Substitutions in a minibinder against a Fusobacterium HEPN family nuclease

The target was a HEPN family nuclease from Fusobacterium, possibly a single domain of that protein.

Target sequence: MSIYAGTFDKEFLTRTQKILAEYTGEFKFTLLMNCTLSLICLPIENLKENNTEIIDRVYEKLEELDIEINLIKDKSKALETNYLKLRALRNGIAHLNITPINSDNKLESITIIGETESHNKKYKFTYSEDKLEKFCQELLNIYLDYSKSKINQ

Starting binder sequence: SEELDEDLELLFVDLFIFLAEFYYKNYGVSLEEAIERAREYYEKSYPGDEIVQRAIKEAEEELRQ

Predicted structure:
Amino acid sequence: MSIYAGTFDKEFLTRTQKILAEYTGEFKFTLLMNCTLSLICLPIENLKENNTEIIDRVYEKLEELDIEINLIKDKSKALETNYLKLRALRNGIAHLNITPINSDNKLESITIIGETESHNKKYKFTYSEDKLEKFCQELLNIYLDYSKSKINQ
Amino acid sequence: SEELDEDLELLFVDLFIFLAEFYYKNYGVSLEEAIERAREYYEKSYPGDEIVQRAIKEAEEELRQ
Repeated sequence: MSIYAGTFDKEFLTRTQKILAEYTGEFKFTLLMNCTLSLICLPIENLKENNTEIIDRVYEKLEELDIEINLIKDKSKALETNYLKLRALRNGIAHLNITPINSDNKLESITIIGETESHNKKYKFTYSEDKLEKFCQELLNIYLDYSKSKINQ
Repeated sequence: SEELDEDLELLFVDLFIFLAEFYYKNYGVSLEEAIERAREYYEKSYPGDEIVQRAIKEAEEELRQ
């Protein structure tokens, strides 16, 4: 399977939904991170003609889930966009720039630090496992809906 | 279950291939370097997981074809 070839892979999306519902292994959080990375890349890399609308829908889910996003470095003063923030999140995950936050000897949340490719902006994203799982599920739903309209064309 | 294990292996194959292609396209490295970076990522992320290790070998074979 290659999502960079502009080919939608419905089997990937449905398999991901099934596994996230059924997975009981010890690496649930890491699996969620890897799935999130793949799902964020779709609108950035493969849906360019429609990526503004999809980018905004994806970013909207971060806001609906009240996921904490902090701009921690800004050297350019360029306008912040939903696109740049999602690229930063993707980059942070892909580089494993991830820090756990523990409370009472339990993982409470993680922090992902991601930087734009220009190195002018750096963002800190803070997720609980519950919010990351919901975010993944919402992204899967968005892309399954979108793929129905694109594939049938 | 055995069915879930098969689905997991297929998912990890897809996720590994995606990550290797991401490195290849976005960092301009050779395919072999992209595979190596993806392997390091997954070995760090899933230490000792036999399903993941099988999936990595399968994905690497597919990428090298």

Both the structures and the effects of each sequence change were inferred from computational predictions, not measured.

1. The first mutant was L15I. In the binder's first helix, L15 lay against the target's F12, N34 and C35. The mutant ranked worse than the starting design, which remained the parent, the sequence on which the next mutant was built. It could not be placed on the target with confidence, so there were no new contacts to interpret. Isoleucine is as hydrophobic as leucine but branches closer to the backbone, which suggests that this site is sensitive to shape.

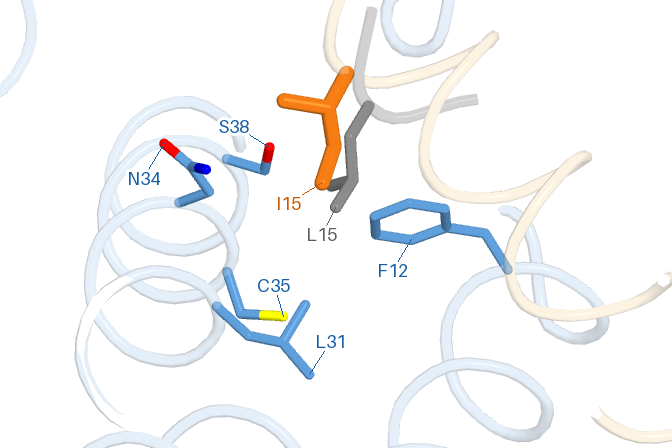
L15I near target F12, N34 and C35, with the old side chain in gray, the new one in orange and the target's residues in blue. Here and below, any dashes link polar atoms that lie close in one sampled model; the text counts only contacts that most of the models share.

2. Y27D replaced a tyrosine at the end of the first helix that leaned on target H95 and hydrogen-bonded to it. The modelled interaction got stronger, and the mutant became the parent. Aspartate kept the hydrogen bond without the ring contact. Nearby, binder F22 gained target N91 and H95 while losing C41, and binder L19 reached target A94. Removing the bulky ring may have let this end of the helix settle differently against the target.

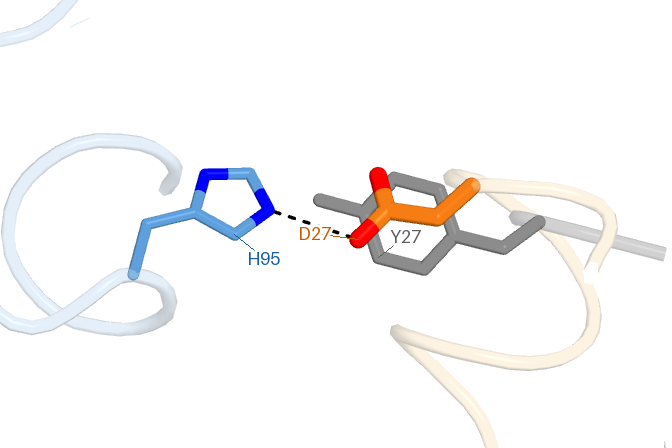
Y27D beside target H95.

3. Midway along the first helix, F18I changed a residue whose ring touched target I3, Y4, F12 and S38. Predicted affinity increased, and the substitution was carried forward. Isoleucine retained F12 and S38 and exchanged the two N-terminal residues for C41 and L42, while binder F22 regained target C41. A compact, branched side chain probably fitted this part of the target helix better than the ring did, enough to offset a lost hydrogen bond between binder E21 and target S2.

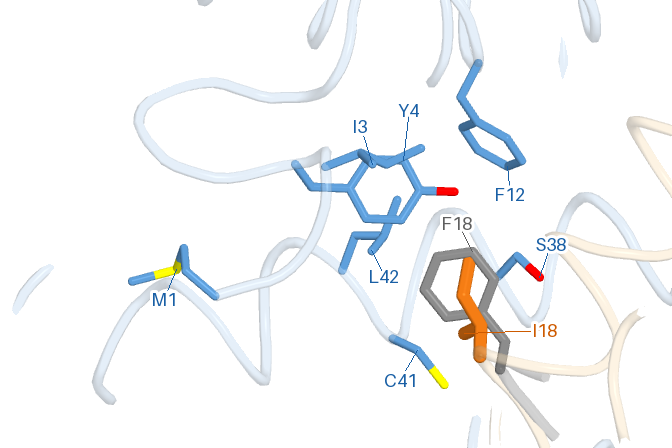
F18I among target I3, Y4, F12, S38, C41 and L42.

4. L4M/F22Y altered both ends of the first helix. L4 only grazed target I19 and E22, whereas F22 sat against target C41, R90, A94 and H95. The pair ranked higher and became the new parent. Methionine made fuller contact, with target I19 and Y23, and tyrosine kept the phenylalanine's neighbours while adding a hydrogen bond to target N91. Either a more flexible hydrophobic chain or a hydroxyl with a polar partner could have helped, and this mutant did not separate them.

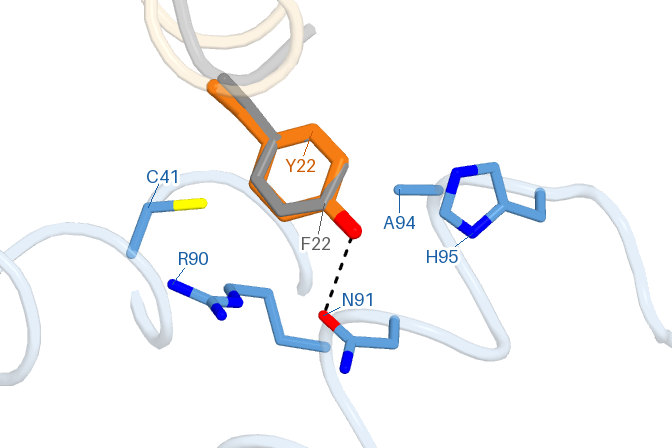
F22Y with target C41, R90, N91, A94 and H95.

5. In I18V/Y46H, the first substitution shortened the side chain touching target F12, S38 and C41. The second replaced a tyrosine in the loop after the binder's second helix, which contacted target F27, T30 and N34 and hydrogen-bonded to N34 and the L31 backbone. This mutant ranked lower, and neither change was kept. Valine touched S38, C41 and L42 but no longer F12. Histidine retained T30 and the bond to N34 but lost F27 and the backbone bond. Both smaller residues seemed to fall short of former partners, so either could have been responsible.

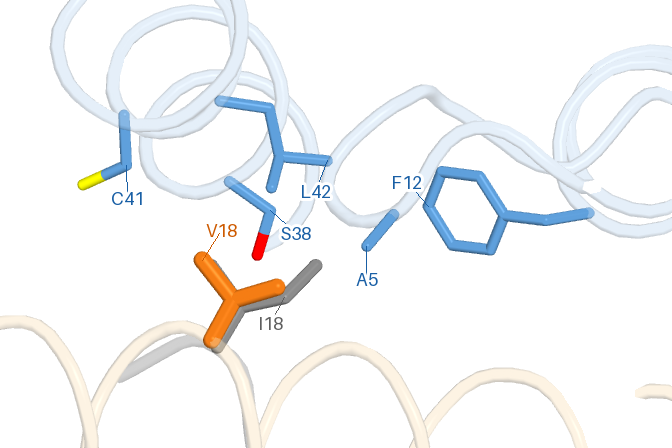
I18V near target F12, S38, C41 and L42.

6. Y41Q lay in the second helix, where the tyrosine rested against target A94 and L96 and hydrogen-bonded to the backbone of I93. The ranking was essentially unchanged, and the parent stayed. Glutamine kept only the contact with L96, although small gains appeared elsewhere, including binder Y22 against target N91. The ring and its hydrogen bond apparently contributed less than their appearance suggested, or those adjustments made up for them.

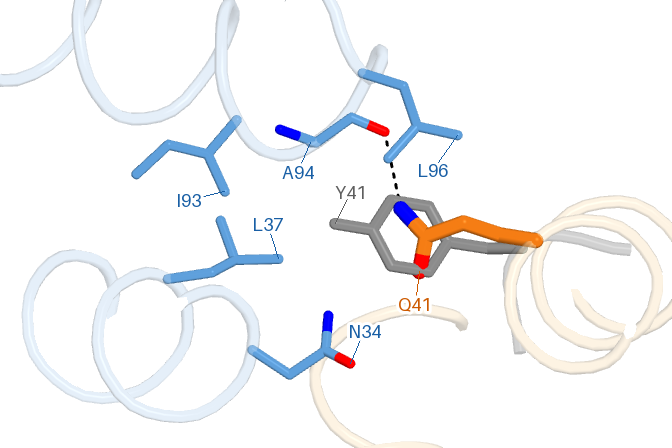
Y41Q beside target I93, A94 and L96.

7. L11K put a lysine in place of a first-helix leucine that contacted target F12 and I19. The substitution was predicted to weaken binding greatly and was dropped. Lysine lay along target R15, T16 and I19 and hydrogen-bonded to T16, but it lost F12, as did binder L15. The likely cost was a positive charge in a hydrophobic patch, close to the target's own R15. New hydrogen bonds here and at binder Y41 and Y46 did not compensate.

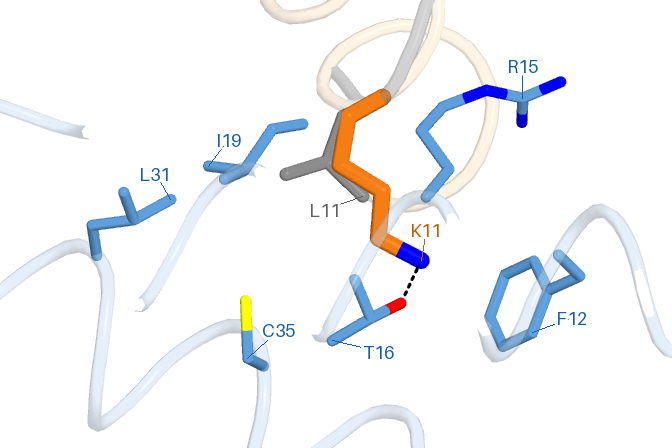
L11K among target F12, R15, T16 and I19.

8. I18W/Y41I combined a larger residue at 18, where isoleucine met target F12, S38 and C41, with a smaller one at 41, where tyrosine met target A94, L96 and the I93 backbone. It ranked far worse than the parent and was discarded. The prediction gave no reliable arrangement of the two proteins. Crowding by tryptophan is plausible, since isoleucine had been preferred to phenylalanine at 18 and glutamine had been tolerated at 41. However, isoleucine at 41 was never tested alone and may have contributed.

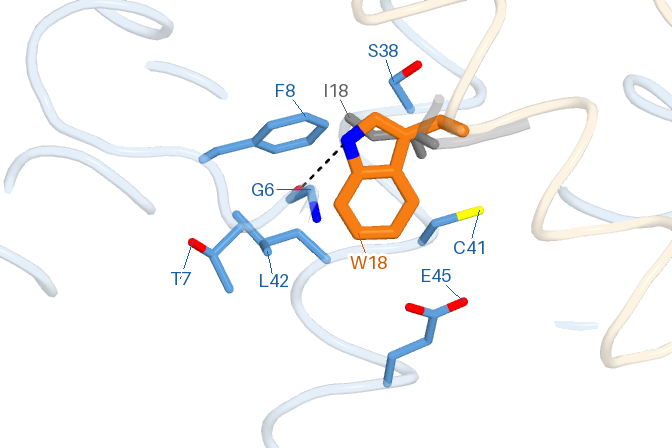
I18W near target F8, S38, C41, L42 and E45.

9. I18L, on its own, moved the branch point of the side chain lying against target F12, S38 and C41. The modelled interaction got weaker, so isoleucine stayed. Leucine kept F12 and S38 but lost C41. Because the two residues are isomers, the difference probably came from shape. Positions 15 and 18 lie a turn apart, yet the first preferred leucine to isoleucine and the second preferred the reverse.

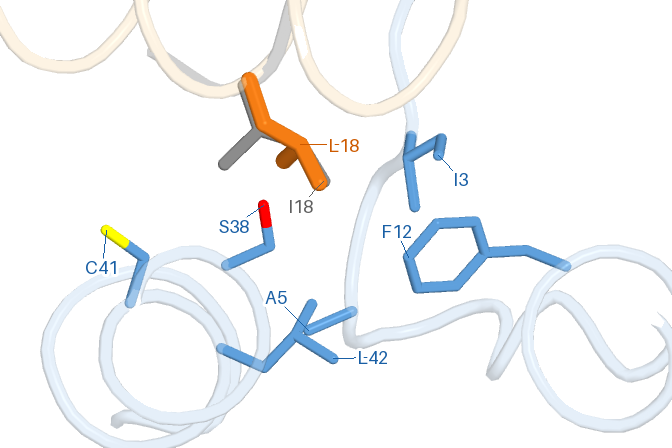
I18L with target F12, S38 and C41.

10. D27T replaced the aspartate that hydrogen-bonded to target H95. Predicted affinity hardly moved, and D27 was retained. Threonine only brushed H95, which now formed a hydrogen bond with binder Y22. Neither the negative charge nor a bond from position 27 therefore seemed essential. The earlier gain from Y27D may have owed more to removing the ring than to adding a carboxylate.

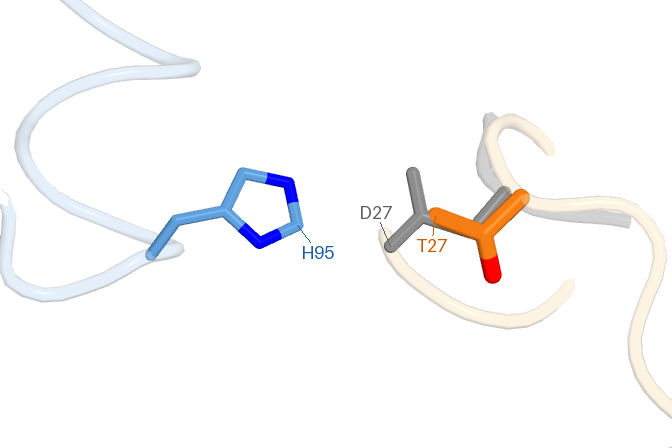
D27T beside target H95.

11. Early in the first helix, D7E lengthened an acidic residue that formed a salt bridge with target K18 and touched I19. The mutant ranked level with the parent and was not adopted. Glutamate still touched I19 but paired with target R15 instead. With both basic residues within reach, one salt bridge was apparently traded for another of similar value.

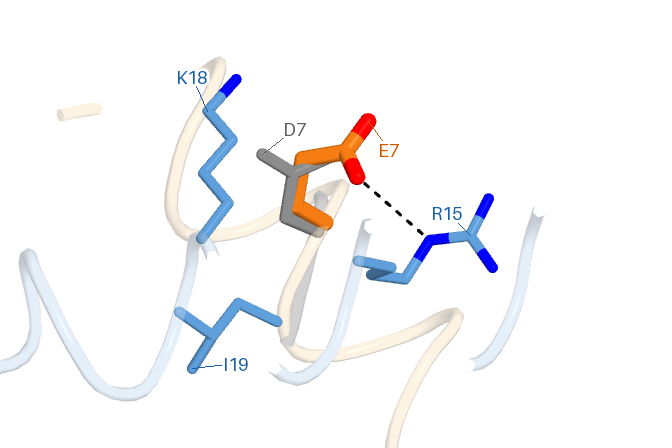
D7E with target R15, K18 and I19.

12. L15N/I18D made two central positions polar. L15 had contacted target F12, N34 and C35, and I18 had contacted target F12, S38 and C41. Predicted affinity decreased, and the parent was unchanged. Asparagine formed a hydrogen bond to S38, aspartate made only marginal contact with that serine, and neither reached F12. The new bond was probably a poor exchange for the hydrophobic contacts, particularly as polar groups must shed water to enter an interface. The cost could not be divided between the two substitutions.

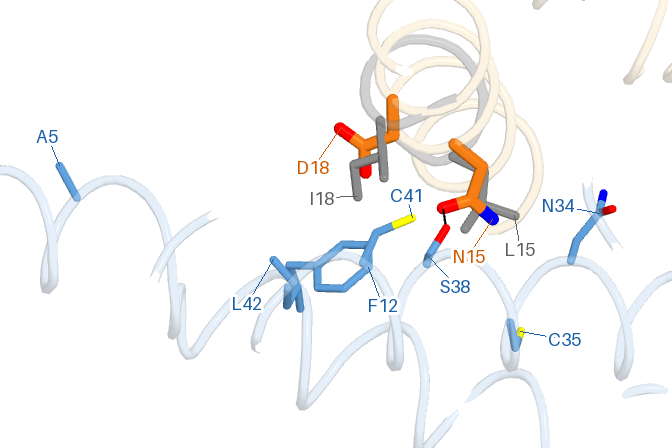
L15N/I18D near target F12, N34, C35, S38 and C41.

13. K25T shortened a lysine near the end of the first helix that had only glancing contact with target Y4 and E45. It made no appreciable difference to the ranking and was not carried forward. Threonine remained just within reach of E45, and binder E21 lost its contact with target Y4. This edge of the interface seemed to contribute little.

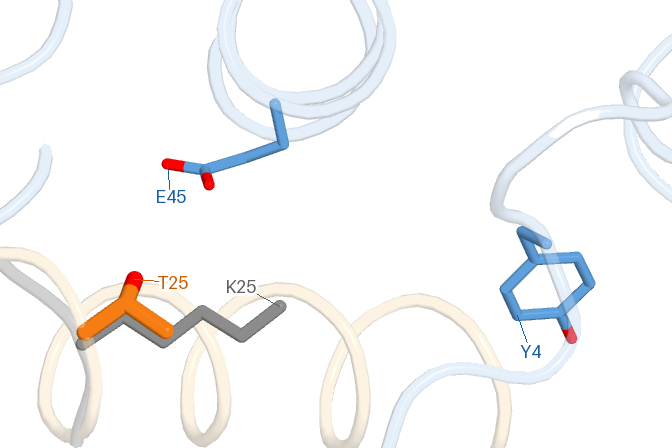
K25T near target Y4 and E45.

14. Y23F/S45Q changed a first-helix tyrosine that hydrogen-bonded to the backbone of target A94, together with a second-helix serine at the fringe of target F27, T30 and N34. The mutant ranked better and took over as the parent. Phenylalanine, lacking the hydroxyl, only skimmed A94 and H95, while glutamine made definite contact with T30. The longer side chain at 45 may have filled a gap, but the two changes were not tested separately. Several contacts were also lost elsewhere, including binder L15 with target C35, so the contacts did not fully explain the gain.

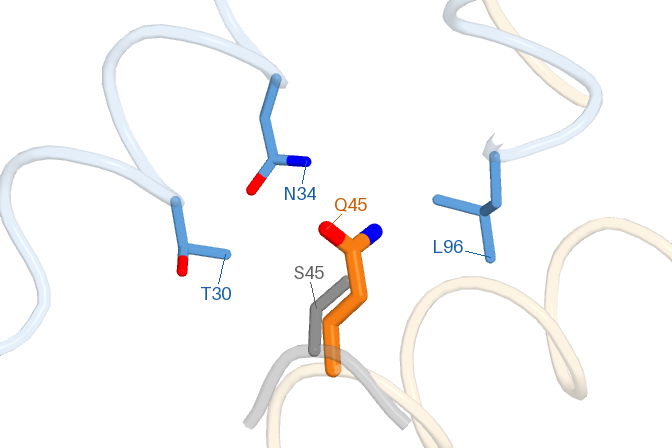
S45Q near target T30 and N34.

15. D7E/Y22F revisited two positions. D7 paired with target K18 and touched I19, while Y22 lay against target C41, R90 and A94 and hydrogen-bonded to N91 and H95. The combination was predicted to weaken binding and was set aside. Glutamate again switched to target R15. Phenylalanine kept the ring contacts and touched H95, but could form neither hydrogen bond. Since D7E alone had been neutral in the previous parent, loss of the hydroxyl was the likelier cause, which suggests that F22Y had contributed to the gain in mutant 4.

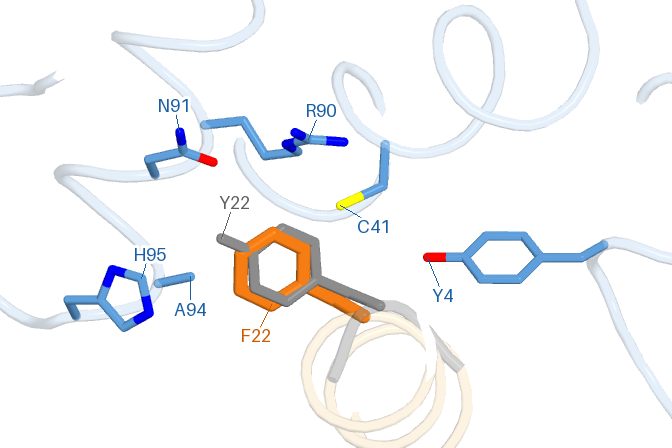
Y22F with target C41, R90, N91, A94 and H95.

16. Y41N/E62V replaced the tyrosine contacting target A94, L96 and the I93 backbone, along with a third-helix glutamate that had no consistent contact with the target. This mutant ranked lower, leaving the parent in place. Asparagine touched L96 and hydrogen-bonded to the A94 backbone, while valine also stayed clear of the target. Glutamine had been tolerated at 41, so loss of the ring alone was an unconvincing explanation. Asparagine may have been too short, or either new residue may have destabilized its helix, as both are poor helix formers. The contacts did not settle the question.

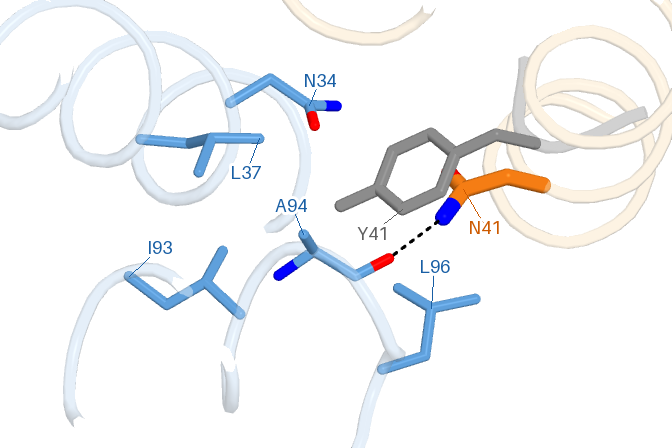
Y41N beside target I93, A94 and L96.

17. L15A/L19M changed two leucines in the first helix. L15 sat against target F12 and N34, whereas L19 made only slight contact with target L37 and A94. The modelled interaction got much weaker, and the mutant was not kept. No dependable binding geometry emerged. Cutting L15 back to a methyl group probably left a cavity at the centre of the interface, consistent with the sensitivity seen in L15I, though a contribution from L19M could not be excluded.

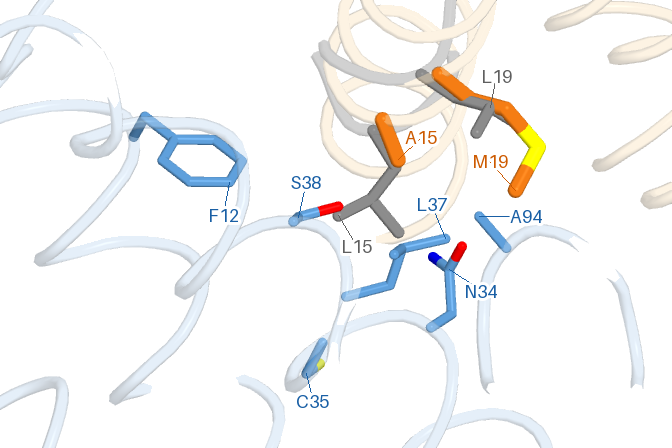
L15A/L19M near target F12, N34, L37 and A94.

The best design overall was mutant 14, which carried L4M/F18I/F22Y/Y23F/Y27D/S45Q. It ranked far better than the starting design, and its interface was predicted with confidence.

Final binder sequence: SEEMDEDLELLFVDLFIILAEYFYKNDGVSLEEAIERAREYYEKQYPGDEIVQRAIKEAEEELRQ

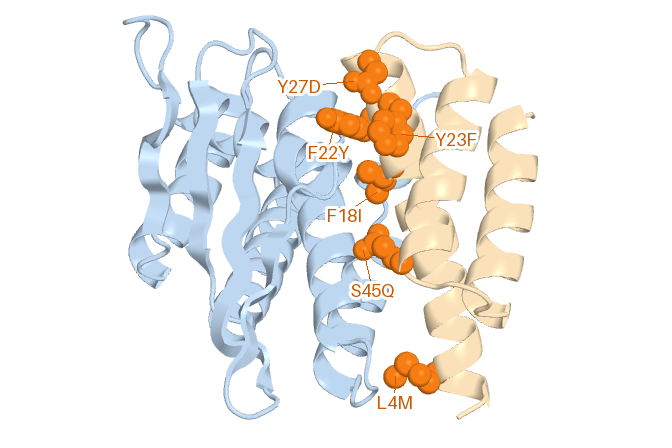
The final complex, with the target in pale blue, the binder in pale orange and the side chains that differ from the start as orange spheres.

For this target, the predictions favor a helix that presents closely fitted hydrophobic side chains to target F12 and its neighbours: leucine at binder positions 11 and 15, and isoleucine at 18, reaching S38 and C41. Further along, they favor tyrosine at 22, with its ring against target C41, R90 and A94 and its hydroxyl near N91 and H95, and a small polar residue at 27. Binder Y46, spanning target F27, T30, L31 and N34, looks worth keeping, although it was never changed alone. M4, F23 and Q45 are supported only as members of paired substitutions. There is more latitude at the edges, where either acidic residue served at 7, threonine at 25 and glutamine at 41. The changes to avoid are charged or polar residues in the hydrophobic strip at 11, 15 and 18, aromatic bulk at 18 or 27, and even swaps between leucine and isoleucine at 15 or 18.